# Fitting a helical minibinder to a loop-rich protein surface

A site built largely from loops poses a mixed chemical problem. Nonpolar side chains lie among exposed backbone groups and charges, and a binder must cover the former without stranding the latter away from water. The target here, NADH dehydrogenase [ubiquinone] 1 alpha subcomplex assembly factor 3 from Hyphomicrobiales, presented such a site to a 64-residue minibinder. All structures and outcomes described here were computed, not measured.

Target sequence: MAERPSTPFLPRQVPVGGYSERFFHFAGMSHDGSLLALPSGMSAWPVESFSALTTSDLAPVIAEARAFDLLILGTGRDPAHLPERMKVALRNAGIRFELMPTPAAASTYNILLGEGRPVAAALIAF

Starting binder: SEDRTSLKLMREILEEMRAGKYTRAQSARYIKNAKKIARNMKDPRLRRELEEVIREMERVLRRM

The site comprised a target loop running from T7 through P8, F9, L10 and P11 to R12, and a second segment in which A27 and G28 led into the strand residues M29 and S30. On binder helix 1, E2 and S6 hydrogen-bonded to the second segment's backbone, L9 and I13 rested against the loop, and E12 and E16 formed salt bridges with target R12. Binder Y22, between helices, met target P11. On helix 2, binder Q26, R29, Y30 and N33 followed the loop, while N33 and I37 contacted target M29.

Each trial was made from, and compared with, the best design so far, called the baseline.

## Contacts with target M29, R12 and P11

In trial 1, with I37Y in place, predicted binding was far weaker than for the baseline. The isoleucine on helix 2 had rested against target M29, whereas the variant could not be placed reliably on the target. A rigid phenol ring may have been too bulky for that space.

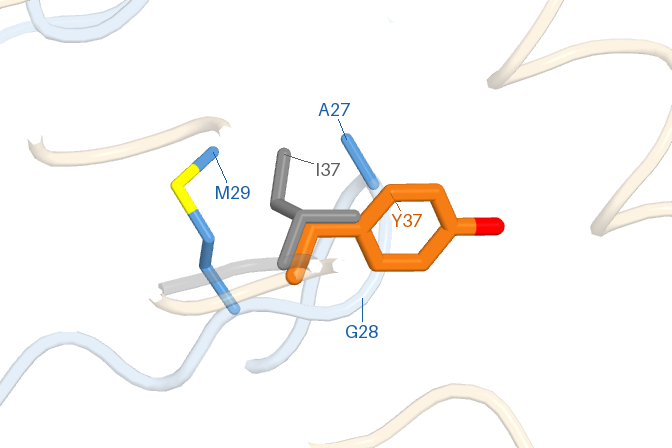
The I37Y mutation beside target A27, G28 and M29, with the old side chain in gray, the new one in orange and target residues in blue. The close-ups each come from a single predicted structure, whose polar contacts are dashed; the description keeps to bonds found in a majority of the models.

Trial 2 combined E16Q and N40H, after which computed binding was greatly reduced. Binder E16 had paired with target R12, and N40 on helix 2 had only grazed target G28. No dependable arrangement of the complex emerged. Neutralizing a salt-bridge partner was a plausible cause, but the histidine's effect could not be separated from it.

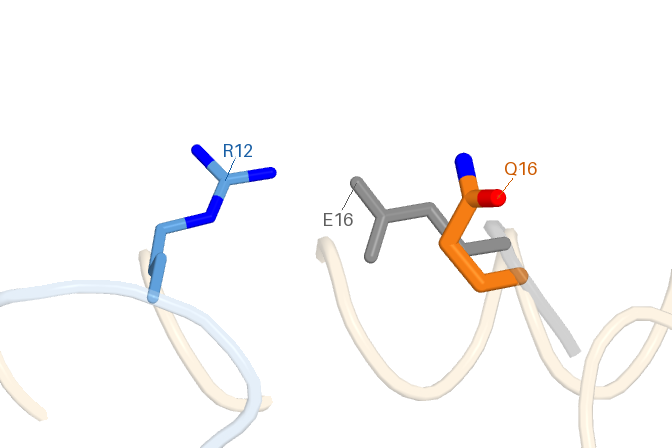
The E16Q mutation beside target R12.

In trial 3, calculations indicated that I13Q strongly disfavored complex formation. The isoleucine on helix 1 had lain against target P11, and with glutamine the binder had no well-defined position. A proline ring offers a hydrocarbon surface, which probably could not repay an amide for the water it would lose on burial.

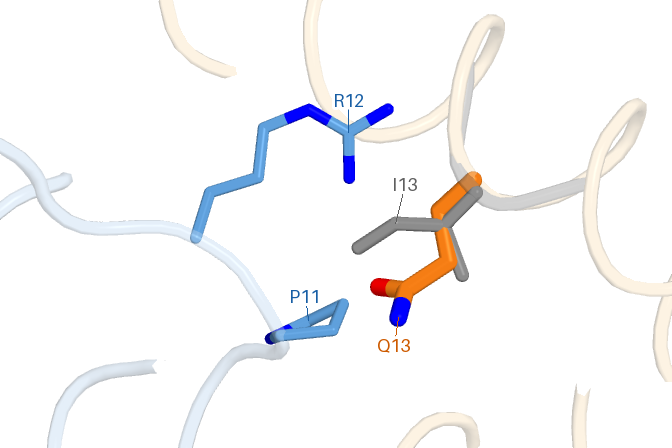
The I13Q variant laid onto the earlier design's pose, with target P11 and R12.

## The target strand and the proline contact

In trial 4, the binder bearing K36E was predicted to engage the target more tightly than the baseline did. The lysine on helix 2 had made no lasting contact. Glutamate lay along target M29 and hydrogen-bonded to the backbone of target S30, although binder E2 lost its bond to target G28. A carboxylate can accept a hydrogen bond from a backbone NH, as a charged lysine cannot, which likely explained the gain. K36E entered the baseline.

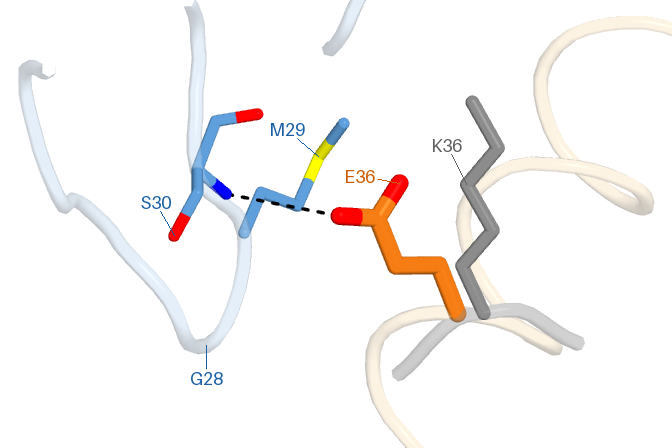
The K36E mutation with target G28, M29 and S30.

The I13Y variant of trial 5 was predicted to be far less able to bind. In place of the isoleucine's contact with target P11, there was no trustworthy model of the complex. Aromatic rings often stack well on proline, so this result, alongside that for glutamine, suggested that the position required a compact shape as well as nonpolar character.

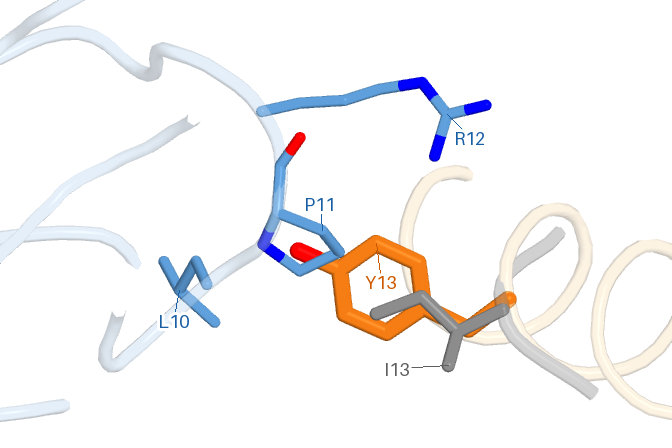
The I13Y mutation with target L10, P11 and R12.

## Helix 2 along the target loop

In trial 6, with R29Q and Y30W in place, modelled binding was weaker than for the baseline. Tryptophan kept the tyrosine's contacts with target F9, L10 and P11 and extended to T7 and P8. Glutamine still touched target T7 but lacked the arginine's backbone bond there and its contact with target F9. Binder E36 also lost its bond to target S30. These losses may have outweighed both the broader aromatic coverage and the relief of a like-charge approach between binder K21 and target R12.

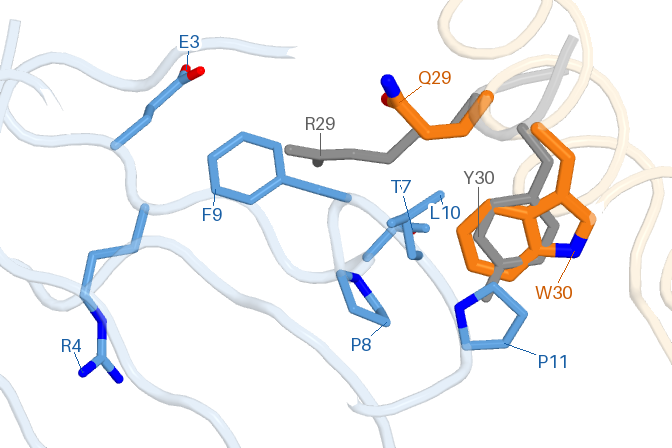
The Y30W and R29Q mutations with target E3, R4 and T7 through P11.

In trial 7, computed binding after Y30W and N33S was improved. Tryptophan again spanned target T7 through P11, and serine preserved the asparagine's bond to the target F9 backbone and its contact with target M29. Binder K21 again no longer lay near target R12, and the bond from binder position 29 to target T7 was again lost. This time, however, E36 kept its hydrogen bond. Since Y30W appeared in both trials, its accompanying mutation evidently mattered, and neither change could take sole credit. Both were carried forward.

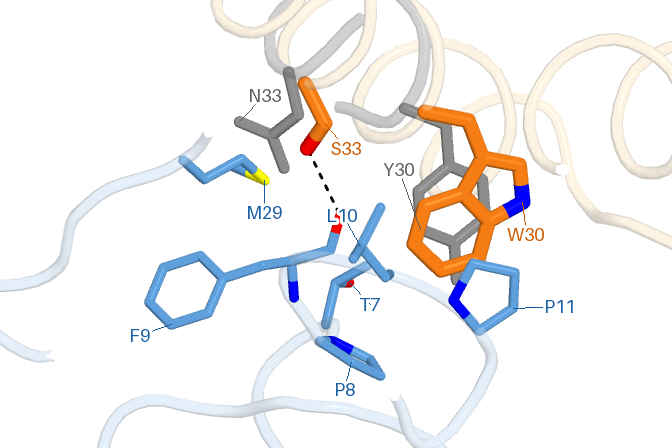
The Y30W and N33S mutations with target T7 through P11 and M29.

In trial 8, calculations indicated that A25E was roughly neutral toward complex formation. Alanine had made no persistent contact, and glutamate merely brushed target T7. A side chain at this edge probably remained mostly in water. The mutation was not retained.

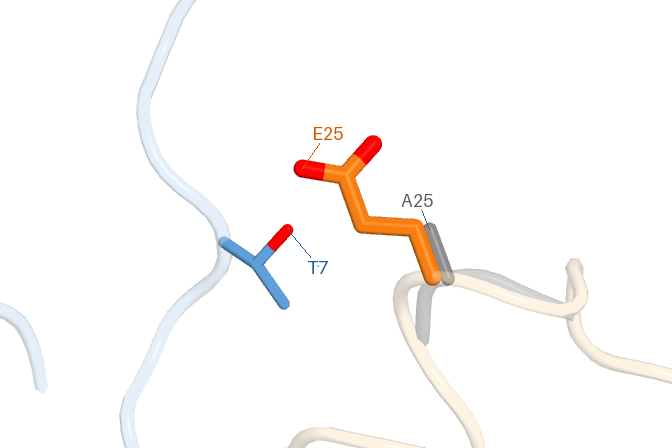
The A25E mutation beside target T7.

## The target's A27 to S30 segment and neighboring loop

In trial 9, the binder bearing E36D was expected to engage the target less tightly than the baseline did. Aspartate lost the glutamate's bond to target S30 and scarcely reached target M29, while binder W30 lost contact with target T7. The charge was unchanged but the side chain was a methylene shorter, implying that reach mattered here.

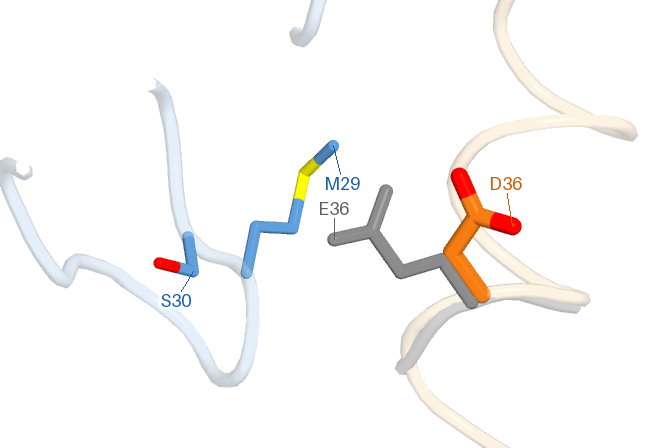
The E36D mutation with target M29 and S30.

Trial 10 paired E2K with R29F, which was predicted to leave the binder far less able to bind. The binder shifted on the target. Its residue 2 moved from target A27 to G17, and its residue 29 from target T7 and F9 to L10. Binder S6 lost its bond to target A27, and L9 left target L10 and R12 for V14. New contacts, from binder W30 to target R12 and from S33 to the target A27 backbone, apparently did not compensate. Either mutation could have driven the shift.

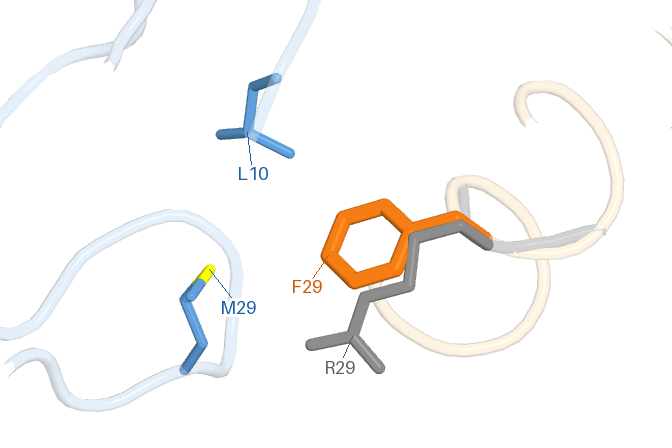
The R29F mutation with target L10 and M29, the old binder laid onto the new pose.

## The target loop from T7 to R12

In trial 11, with A25E, R29Q, W30F and R59A in place, predicted binding was stronger than for the baseline. Binder E25 hydrogen-bonded to target T7, which alanine had not engaged, and Q29 maintained the arginine's contacts with target T7 and F9. Phenylalanine gave up the tryptophan's reach to target T7 and P8 but still covered F9, L10 and P11. Binder position 59, on helix 3, had no regular contact before or after.

Perhaps a smaller ring sufficed for the nonpolar patch while polar neighbors attended to the threonine. No single mutation could be credited, however, and A25E alone had been neutral. All four entered the baseline.

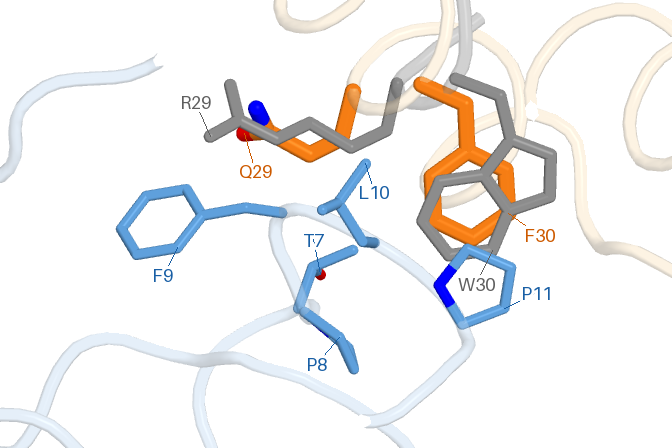
The W30F and R29Q mutations with target T7 through P11.

In trial 12, computed binding after E12I was essentially unchanged. The helix 1 glutamate's salt bridge with target R12 gave way to a glancing contact, and binder K21 came near that same positive charge. The bridge seemed dispensable, possibly because binder E16 remained to pair with the arginine. The baseline kept E12.

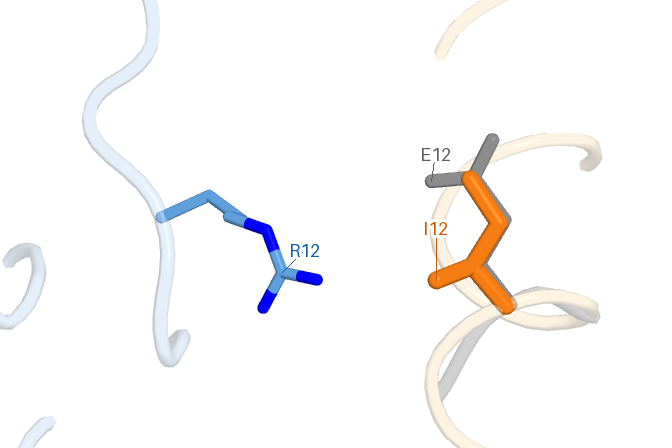
The E12I mutation beside target R12.

## Helix 2 across the target strand and loop

In trial 13, calculations indicated that E36K with I37M disfavored complex formation. Lysine kept contact with target M29 but lost the bond to target S30. Methionine spread beyond the isoleucine's partner, target M29, to L10 and A27, while binder E2 exchanged its hold on target A27 for a backbone bond to G28. The wider nonpolar contact apparently did not make up for the missing acceptor at position 36, although the two effects were not separated.

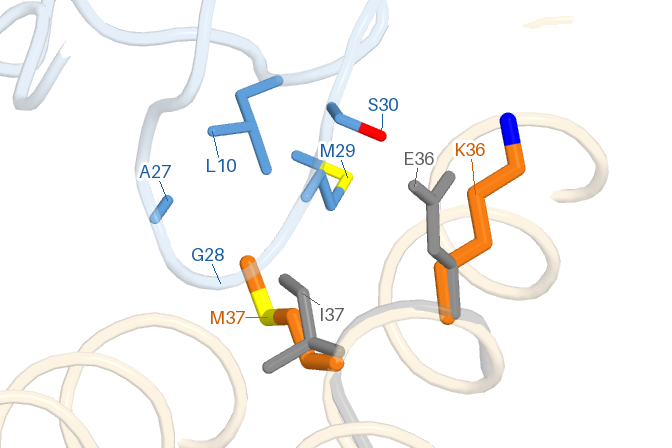
The I37M and E36K mutations with target L10 and A27 through S30.

In trial 14, the binder bearing E25D, Q29M, F30S and E36N was predicted to engage the target less tightly than the baseline did. Methionine preserved the glutamine's contacts, but the other replacements were shorter and only skimmed their partners. Hydrogen bonds to target T7 and S30 disappeared, as did the aromatic cover over target F9, L10 and P11. Binder E2 also released target A27, and L9 moved from target L10 to V14. The cost may have been spread over several positions.

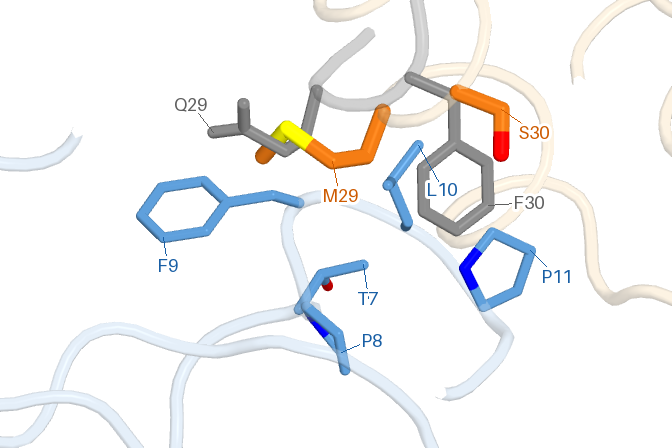
The Q29M and F30S mutations with target T7 through P11.

The E36P variant of trial 15 was modelled as less able to bind. Proline made only a faint contact with target G28, in place of the glutamate's interactions with target M29 and S30, although binder I37 gained contacts with target A27 and G28. Proline has no side-chain acceptor and may also have strained helix 2.

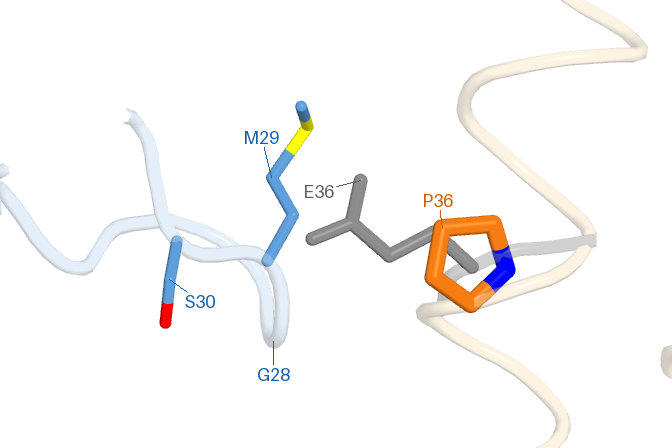
The E36P mutation with target G28, M29 and S30.

## The center and edge of the target loop

In trial 16, with I13Q, Q29I, F30I and N40R in place, predicted binding was far weaker than for the baseline. Binder I13, Q29 and F30 had lined the target loop, and N40 had by then been bonded to the target G28 backbone. The variant could not be positioned with confidence. I13Q had been severely damaging alone and might have sufficed here, so little could be inferred about the other mutations.

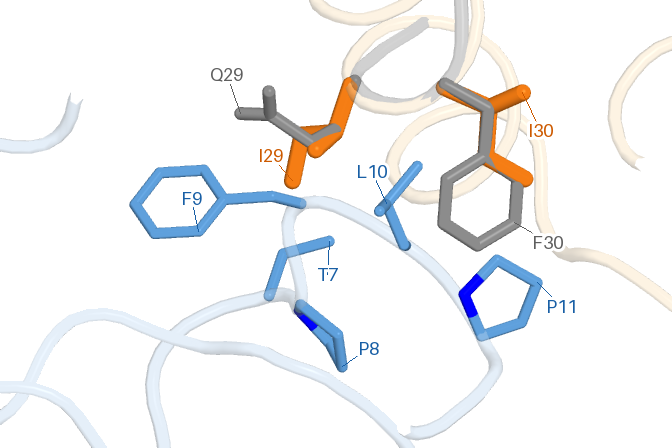
The F30I and Q29I mutations with target T7 through P11, the variant laid onto the earlier design's pose.

In trial 17, computed binding after M10F, E25N, Q26H and F30R was sharply reduced. Phenylalanine on helix 1 met target L10 more fully than methionine had, histidine kept the glutamine's contact with target T7, and binder I37 gained target A27. Asparagine, however, lost the bond to target T7, and arginine retained only target P11 from the patch that F30 had covered. Placing a charge over that nonpolar surface was a likely, though not isolated, cause.

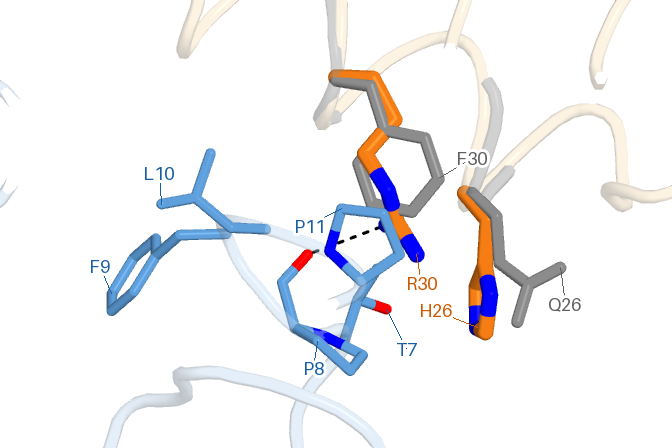
The F30R and Q26H mutations with target T7 through P11.

In trial 18, calculations indicated that E25R with L46A was about neutral toward complex formation. Arginine gave up the glutamate's bond to target T7 and lay against target R4 despite their like charges. Binder position 46, on helix 3, had no sustained contact in either form, and E2 lost its packing against target A27. As in trial 8, position 25 appeared tolerant. Neither mutation was kept.

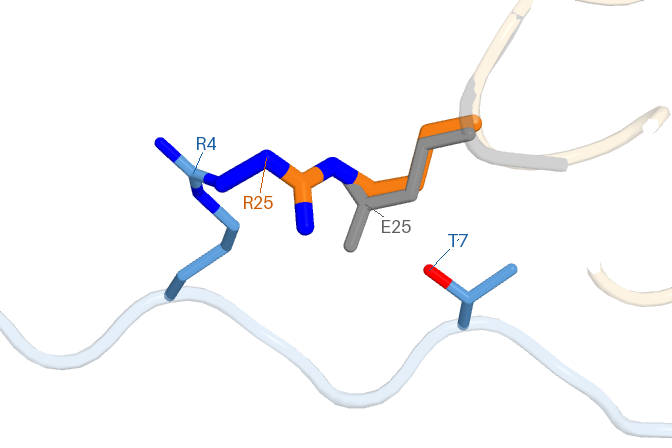
The E25R mutation with target R4 and T7.

## The interface as a whole

The best design was that of trial 11. It differed from the start by A25E, R29Q, Y30F, N33S, K36E and R59A, and was predicted to bind far better, with a confidently modelled interface.

Final binder: SEDRTSLKLMREILEEMRAGKYTREQSAQFIKSAKEIARNMKDPRLRRELEEVIREMEAVLRRM

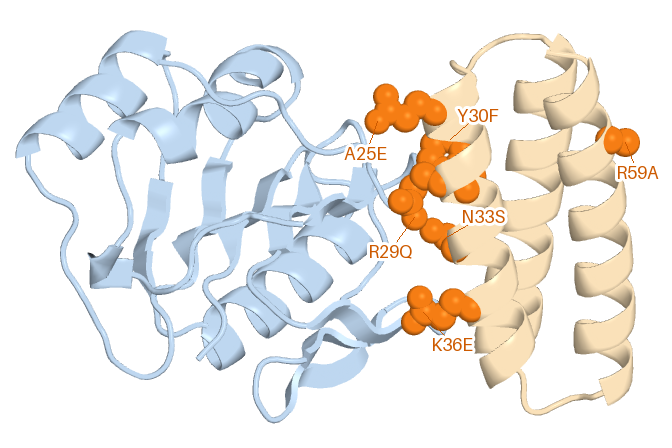
The whole final complex, with the target in pale blue, the binder in pale orange and side chains that differ from the start as orange spheres.

The predictions favored a nonpolar center: isoleucine at binder position 13 against target P11, an aromatic ring at 30 over target F9, L10 and P11, and isoleucine at 37 against target M29. Around it, they favored polar groups that reached the target backbone. The clearest case was glutamate at 36, long enough to accept a hydrogen bond from target S30. Binder E2, S6, S33 and N40 supplied further backbone bonds, though none was tested alone. Binder E16 remained paired with target R12 and Q29 lay along target T7 and F9, whereas positions 12 and 25 tolerated change.

The predictions argued against glutamine or tyrosine at binder position 13, tyrosine at 37, and shorter or positively charged residues at 36. Less directly, since the evidence came from combined mutations, they also argued against nonaromatic residues at 30 and against neutralizing E16.